User: The target is a bacterial polymerase beta nucleotidyltransferase domain-containing protein: MPFGLSETTVRTIHTIFQQHPAIDQVIIYGSRAKGNYKQGSDIDLTLIGDALTHDDLLQIMHEINESSIPYLVDLSIFHDISDPAVREHIQRRGCVFYQKIT

The starting antibody Fv is: VH: EVTLKESGPALVKPTQTLTLTCTFSGFSLSPSSVQIGWIRQPPGKALEWLANILSKDFEVYNPSLKNRLTISKDTSKNQVVLTMTNMDPVDTATYYCARITQRGFDVWGQGTMVTVSS VL: DIQMTQSPSSLSASVGDRVTITCLASEDISYALAWYQQKPGKAPKLLIYAASSLESGVPSRFSGSGSGTDYTLTISSLQPEDFATYYCQQLELVSFTFGGGTKVEIK

Structure prediction before any mutation:
């Protein structure tokens, strides 16, 4: 089970991302990427794509919140993250969660 | 078809800064969605990954070289640029750019040989 | 950082032999592994992705297997054109790391 998430959970989230062509890639970080998560830990995700906007983020968050997944998803756009420690962590230990198919 | 081509100087003096350009064409994706990595190979030695650019603000560097490398993307020119400072003869290598997809580096440039000597 | 240890560093084999190359990751990479072939004077070529999936145009004598930290490239019946150096690469982290390479010599 990648990142401690069921195939169903991963597919549900991936299906949402597939509807948003401005997403080039999504990176998972935090405890689930480190492997020190608890069963109920948040899913920390950051969206990669030069064309992503705040409206994209709000729509994607809305779709995730309306889904049936039993987790809180902390979602950001990478180019909007200002904290250098968070950016460095993602660059060093971030794992690919989703990649747009080409 | 999808192509990548490296360009830059064939000869660099020690301490100088190397600038290499990867020009990409034939992609169906918009230039902003194209993801590129740089890899080098000293003569007779193994491949060494240098850097990836996944978006204009998401650069990833080999930690052993991070203080010497800068990667950037100019979508208006379909180019990715790698800069490596303080060149040394041990940096003599063939430098490749390659496209990143979910499969890995699926399309490679032909490579450009860079010699660092006095 | 994930280190990739590739073995052997070189091998010699005869045409028709079964060749096995191994790649050991310092952490679980969850099948996020690619294999490349590089012939002298040429850029590397992607052979296998996602540990076991053949890239288009790659002969069926090549196969990949493994899980967790341990992965294997197999050439079922070595051909003269398979003289090359083979590299594994992890793609689990966004910082891609290559193995040290395995030089396969035909003889």
């Amino acid at each position: 089970m990648p990142f401690g998430l069921s195939e169903t959970t991963v597919r549900t989230i991936h299906t949402i991302f597939q509807q948003h062509p401005a997403i080039d890639q999504v990176i998972i970080y935090g405890s689930r990427a480190k492997g020190n998560y608890k069963q109920g830990s948040d899913i920390d995700l950051t969206l990669i794509g030069d064309a992503l906007t705040h409206d994209d983020l709000l729509q994607i968050m809305h779709e995730i919140n309306e889904s049936s997944i039993p987790y809180l998803v902390d979602l950001s756009i990478f180019h909007d993250i200002s904290d250098p420690a968070v950016r460095e962590h993602i660059q060093r230990r971030g794992c690919v969660f989703y990649q747009k198919i080409t | 078809e999808v192509t990548l081509k490296e360009s830059g100087p064939a000869l660099v003096k020690p301490t100088q800064t190397l600038t290499l350009t990867c020009t990409f064409s034939g992609f169906s994706l918009s230039p902003s969605s194209v993801q590129i990595g740089w890899i080098r190979q000293p003569p007779g030695k193994a491949l060494e990954w240098l850097a990836n650019i996944l978006s204009k603000d998401f650069e990833v560097y080999n930690p052993s070289l991070k203080n010497r490398l800068t990667i950037s993307k100019d979508t208006s020119k379909n180019q990715v640029v790698l800069t490596m400072t303080n060149m040394d003869p041990v940096d003599t290598a063939t430098y490749y750019c390659a496209r990143i997809t979910q499969r890995g580096f699926d399309v490679w440039g032909q490579g450009t040989m860079v010699t660092v000597s006095s | 950082d994930i280190q990739m240890t590739q073995s052997p560093s070189s091998l010699s084999a005869s045409v028709g032999d079964r060749v096995t190359i191994t790649c050991l990751a310092s952490e679980d990479i969850s099948y996020a592994l690619a294999w490349y072939q590089q012939k002298p004077g040429k850029a590397p070529k992607l052979l296998i992705y996602a540990a076991s999936s053949l890239e288009s145009g790659v002969p069926s004598r090549f196969s990949g297997s493994g899980s967790g930290t341990d992965y294997t490239l197999t050439i079922s019946s070595l051909q003269p054109e398979d003289f090359a150096t083979y590299y594994c690469q992890q793609l689990e982290l966004v910082s891609f790391t290559f193995g040290g390479g395995t030089k396969v010599e035909i003889k």

Where do they meet?

Expert: The modelled site spans target strands around I27, I48 and V96, a helix carrying Q91, and nearby loops. Antibody residues carry HC (heavy chain) or LC (light chain), unprefixed residues are the target's, and numbering is sequential along each chain. All structures and binding outcomes here are computed predictions, not measurements.

User: What happens with HC L54->W, HC V60->L and LC V94->W?

Expert: This mutant is predicted to be strongly deleterious. Originally, LC V94 rests against Q91 and hydrogen-bonds to G94, backbone to backbone, while the other two graze the target. The larger residues may not fit, but no reliable pose emerges.

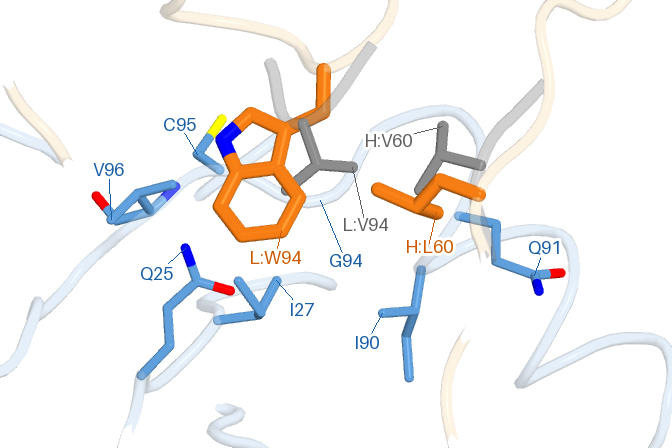
LC V94->W and HC V60->L overlaid on the earlier pose near Q91 and G94, with old side chains gray, new ones orange and target residues blue. Here and below, any dashes link polar atoms that lie close in one sampled model; a bond that most other predictions lack is treated as absent in the text.

User: And HC S32->Y, HC L54->S and LC V94->Y?

Expert: These are also predicted to be highly deleterious. Rings replace the small side chains of HC S32, against D50, and LC V94, against Q91. Crowding is plausible, though the new contacts are uncertain.

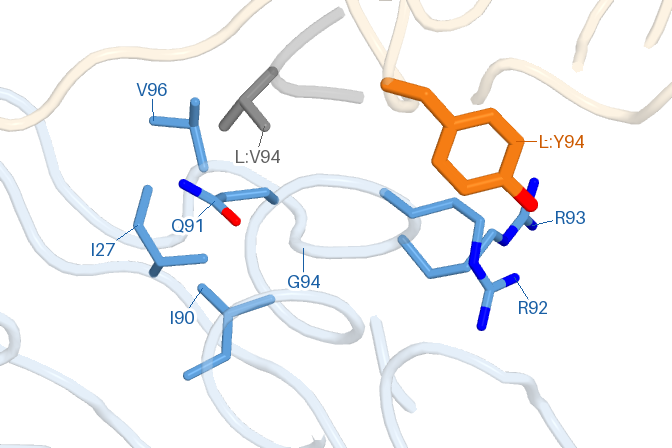
LC V94->Y overlaid on the earlier pose near Q91 and G94.

User: What about HC Q35->T with LC L93->W?

Expert: The prediction is strongly deleterious. HC Q35 starts out hydrogen-bonded to Q99, and LC L93 lies against R93. With both replaced, the antibody cannot be placed reliably.

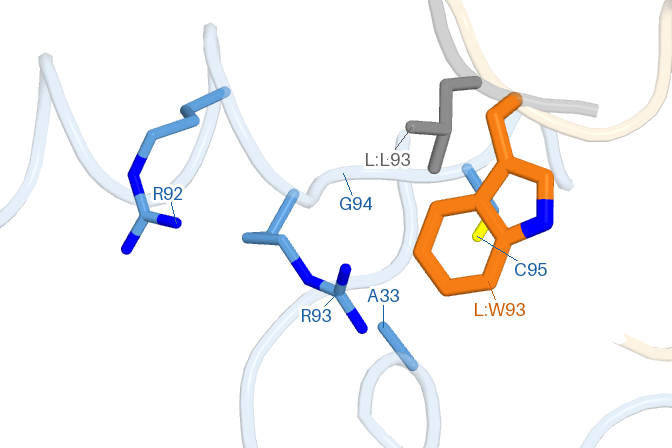
LC L93->W near A33, R93 and C95.

User: How do HC D57->Y, HC F58->Y and HC E59->M fare?

Expert: A large deleterious effect is predicted. HC F58 normally nestles among I27, I48, F78, I90 and Q91, while its neighbours hydrogen-bond to R87 and Q91. A hydroxyl may suit that greasy pocket poorly, but the new pose is too uncertain to tell.

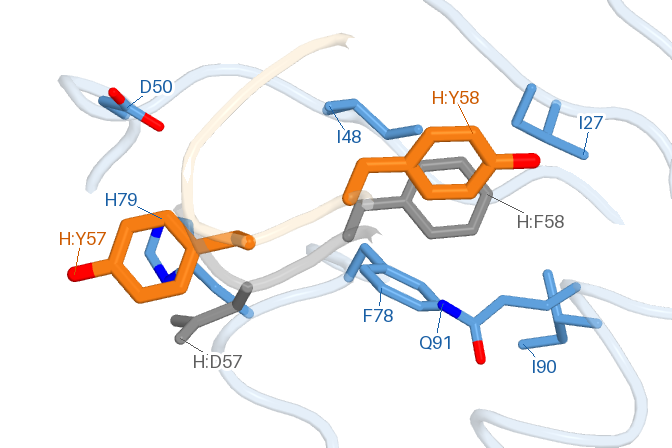
HC F58->Y and HC D57->Y near I27, I48, F78 and H79.

User: And HC S55->T with HC F58->L?

Expert: The pair is predicted to be very deleterious, with no dependable pose. HC S55 only brushes I48 and D50, so losing the pocket-filling ring seems the likelier cause, although neither change is isolated.

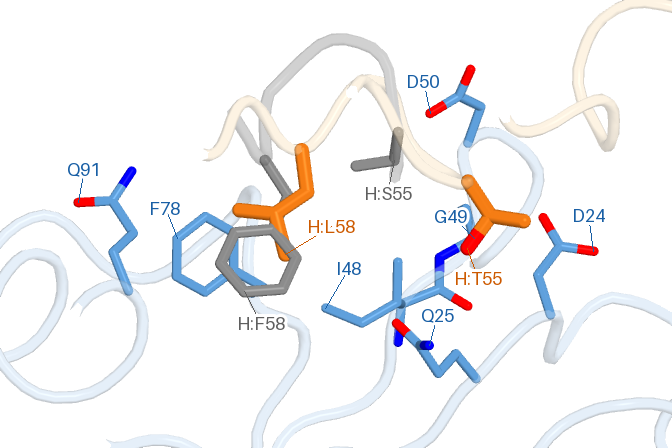
HC F58->L and HC S55->T overlaid on the earlier pose near I48 and F78.

User: What do HC L29->Q and LC V94->Y do?

Expert: They are predicted to be severely deleterious. The original residues meet T102 and Q91 respectively; their replacements cannot be placed confidently. Three setbacks with aromatics at LC 94 suggest limited room there.

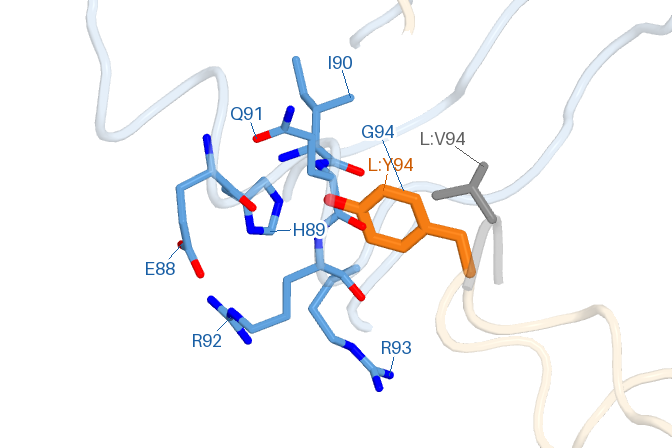
LC V94->Y overlaid on the earlier pose near I90, Q91 and G94.

User: How about HC S33->K, HC Q35->S and HC V60->I?

Expert: Strongly deleterious, the prediction says. HC S33 and HC Q35 initially hydrogen-bond to D24 and Q99. Altering their reach could break those bonds, but no trustworthy pose shows it.

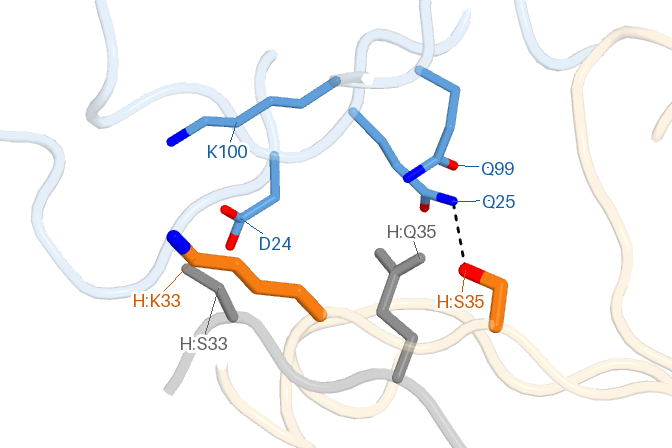
HC S33->K and HC Q35->S near D24 and Q99.

User: And HC L29->R with HC Q35->E?

Expert: This too is predicted to be highly deleterious, so the start remains the best design so far. Charges replace neutral contacts with T102 and Q99, and the unresolved pose leaves the cause open.

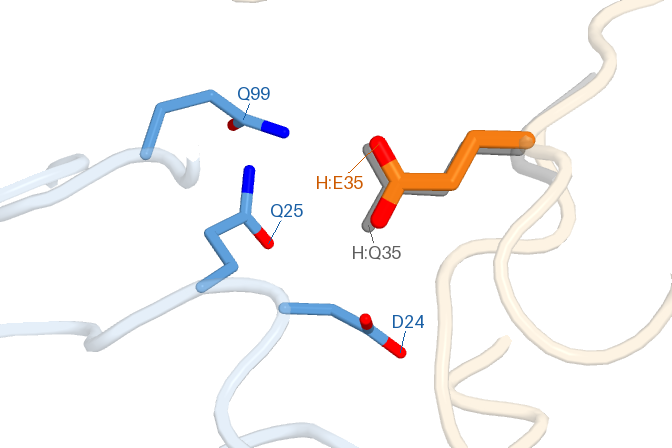
HC Q35->E overlaid on the earlier pose near D24, Q25 and Q99.

User: What about HC E59->K, HC V60->T and LC E92->L?

Expert: This mutant is predicted to be beneficial and becomes the best design so far. LC L92 keeps glutamate's contact with C95, adds F3 and forms a backbone hydrogen bond with V96. Leucine plausibly suits this nonpolar patch better than a charge does. Credit is uncertain, since HC T60 also sits more snugly against Q91. HC K59 retains the backbone bond to Q91, while HC D57 loses its own to R87.

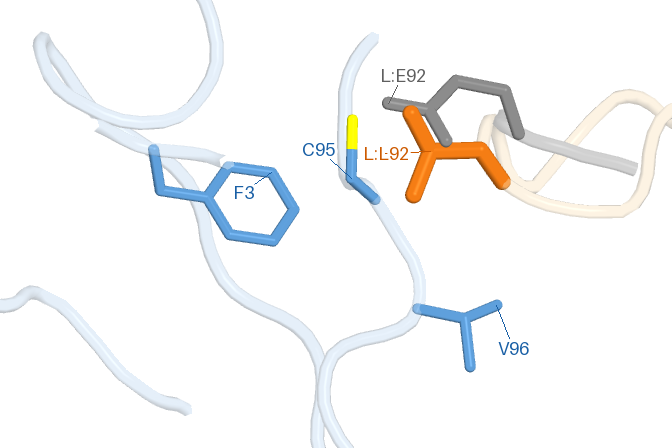
LC E92->L beside F3, C95 and V96.

User: From there, what of HC K59->E, LC Y31->N and LC E55->Q?

Expert: The predicted effect is beneficial, and all three carry forward. The restored HC E59 keeps the backbone bond to Q91, and neither LC position steadily touches the target. HC L54 settles against D24, Q25 and I48 while HC F58 loses I90, so the benefit may be indirect.

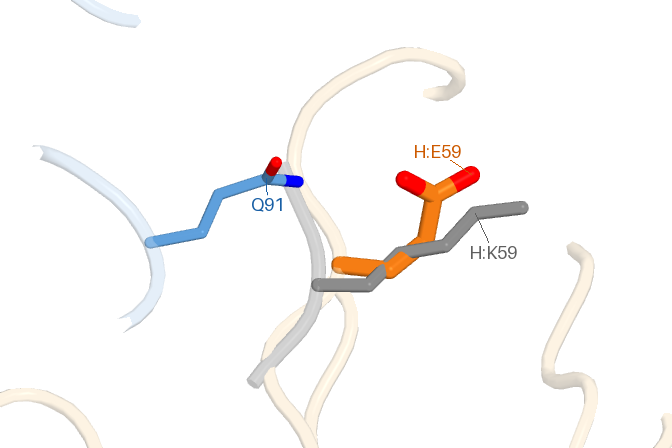
HC K59->E beside Q91.

User: And HC L29->R, LC L92->I and LC L93->S?

Expert: Together they are predicted to be deleterious. LC I92 loses C95, and the small LC S93 gives up R93. HC R29 trades T102 for a salt bridge with D24 but approaches the positive K100, while HC S33 loses its bond to D24. These costs may outweigh the new bridge.

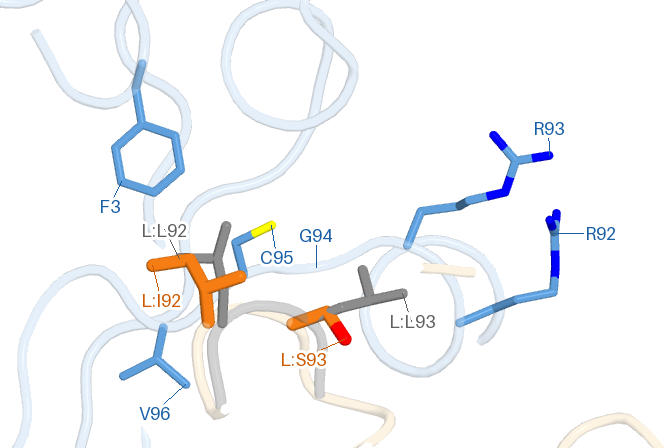
LC L92->I and LC L93->S near F3, R93 and C95.

User: How do HC Q102->H and LC S95->D fare?

Expert: They come out as deleterious in the prediction. HC H102 adds I101 to its Q99 contact, but LC D95 loses serine's faint touch on R92. LC V94 also leaves Q91 and LC E27 leaves R93, suggesting a disturbed light-chain fit.

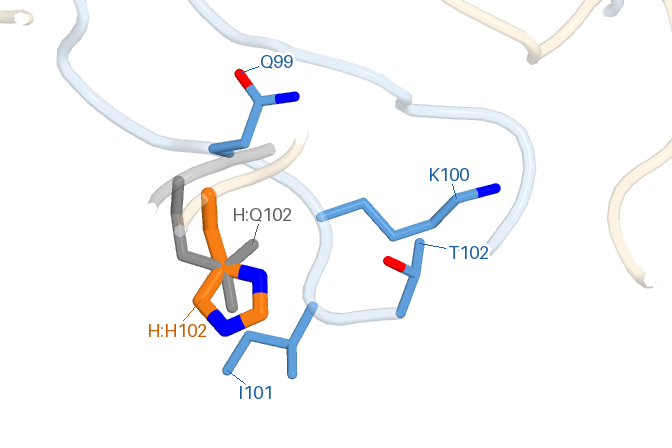
HC Q102->H near Q99 and I101.

User: What about HC E59->H, HC T60->M and LC V94->N?

Expert: A strongly deleterious result is predicted. The pose shifts, and although HC M60 lies against Q91, HC H59 loses the backbone bond to it. LC N94 abandons Q91 and G94 for R92. Losing the backbone bonds to both Q91 and G94 probably loosens the fit.

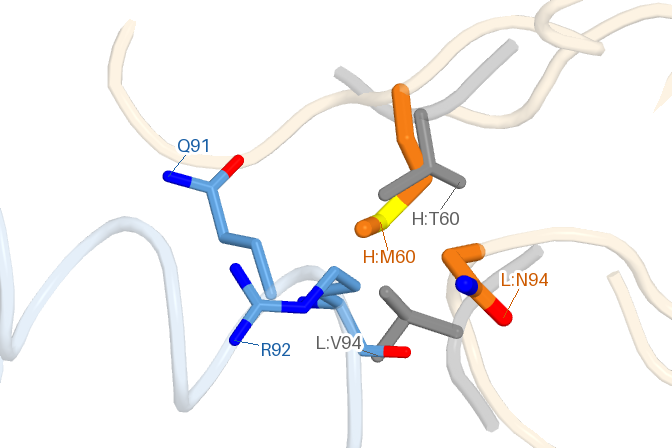
LC V94->N and HC T60->M near Q91 and R92, with the old binder overlaid on the new pose.

User: And HC Q35->R, HC K56->R and LC L92->R?

Expert: This set is predicted to be very deleterious. LC R92 still meets F3 and C95 but lacks the backbone bond to V96. HC R35 presses closer to Q99, HC R56 still skims D50, and HC L54 loses D24 and I48. The long arginines may hold the surfaces apart.

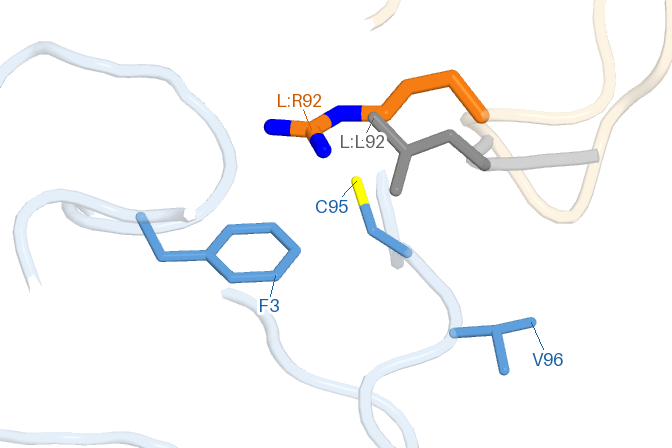
LC L92->R beside F3, C95 and V96.

User: What do HC F105->L and LC E27->Q do?

Expert: They are predicted to be beneficial, and both join the best design so far. LC Q27 gives up the salt bridge with R93, and HC 105 has no steady target contact before or after, so direct contacts do not explain the gain. Elsewhere, HC D57 gains F78, HC Q102 gains I101 and LC V94 gains I27, perhaps as the loops resettle.

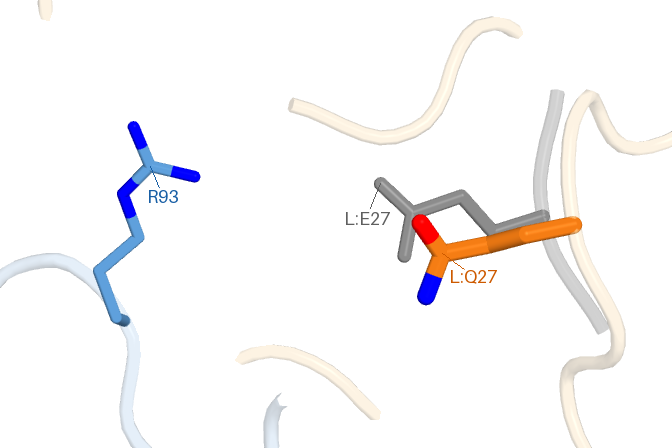
LC E27->Q near R93.

User: How about HC L29->H, HC S55->H and LC L93->Y?

Expert: The mutant is predicted to be deleterious, despite new contacts. LC Y93 keeps R93 and bonds to the backbone of A33, and HC H55 bonds to D24. However, HC H29 barely reaches T102, and HC S33 and HC L54 both lose D24, so HC H55 may displace useful neighbours.

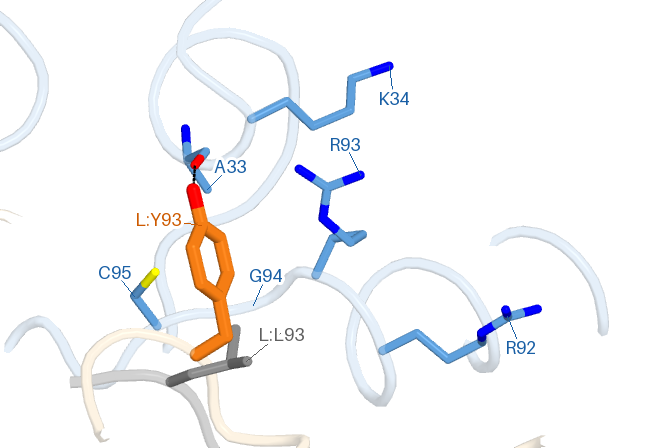
LC L93->Y near A33, R93 and C95.

User: And HC L29->Y, HC S55->P and HC D57->I?

Expert: Here the prediction is severely deleterious. HC Y29 keeps T102 and HC P55 gains packing against D24, I48 and G49. HC I57 retains H79 but loses aspartate's F78 contact and salt bridge with R87. That loss may matter, as may proline's constraint on the loop.

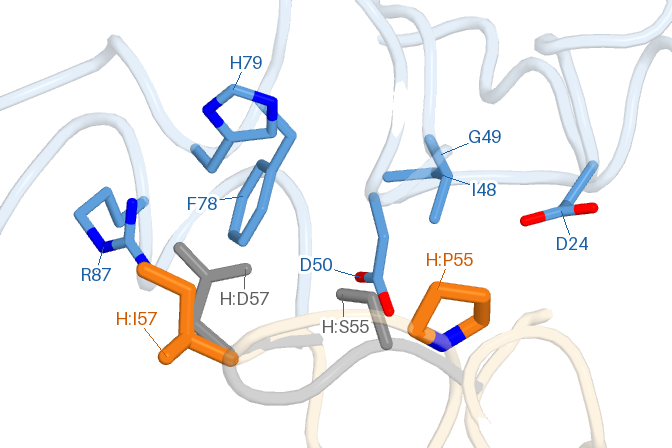
HC D57->I and HC S55->P near I48, H79 and R87.

User: What about HC L29->R, HC I100->L and HC Q102->P?

Expert: These are predicted to be deleterious. HC R29 keeps T102, but HC L100 loses a glancing contact with Q99, and HC P102 leaves both Q99 and I101. Disengaging this loop probably contributes, alongside the lost bond between HC S33 and D24.

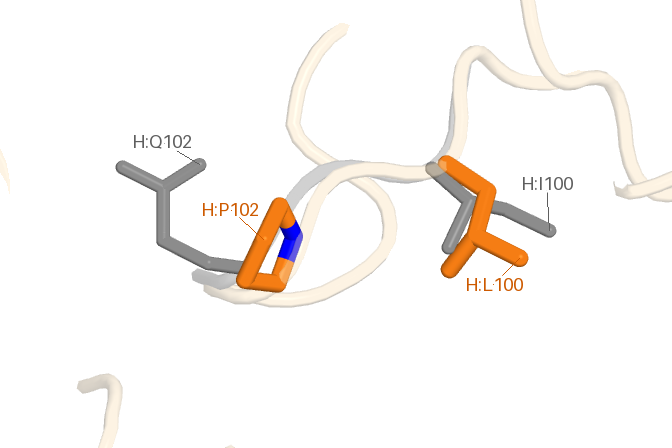
HC Q102->P and HC I100->L, with the old binder overlaid on the new pose.

User: Which design is best overall?

Expert: The one carrying HC V60->T, HC F105->L, LC E27->Q, LC Y31->N, LC E55->Q and LC E92->L. Its interface is confidently modelled, and its predicted binding is far better than the start's.

Its sequence is: VH: EVTLKESGPALVKPTQTLTLTCTFSGFSLSPSSVQIGWIRQPPGKALEWLANILSKDFETYNPSLKNRLTISKDTSKNQVVLTMTNMDPVDTATYYCARITQRGLDVWGQGTMVTVSS VL: DIQMTQSPSSLSASVGDRVTITCLASQDISNALAWYQQKPGKAPKLLIYAASSLQSGVPSRFSGSGSGTDYTLTISSLQPEDFATYYCQQLLLVSFTFGGGTKVEIK

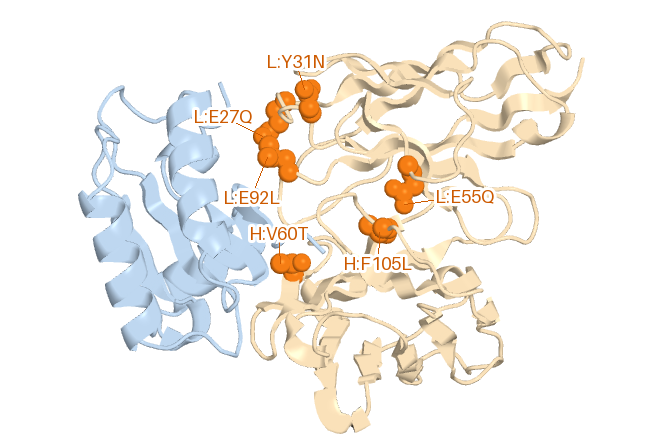
The final complex, with the target pale blue, the binder pale orange and side chains that differ from the start as orange spheres.

User: What does this target want from a binder?

Expert: Since the changes come in groups, individual preferences are inferences. On the heavy chain, the predictions favor phenylalanine at HC 58 among I27, I48 and F78, leucine at HC 54 against I48, and aspartate at HC 57 facing R87. Around these, they favor polar residues: HC S33 at D24, HC E59 and HC T60 at Q91, and HC Q102 along Q99 and I101. On the light chain, they favor leucines at LC 92 and LC 93 and a compact valine at LC 94, with backbone bonds to V96 and G94.

They disfavor mutants with aromatics or asparagine at LC 94, arginine at LC 92, or replacements for HC L29, HC Q35 or HC F58. Extra peripheral contacts are not expected to help when they disturb this core.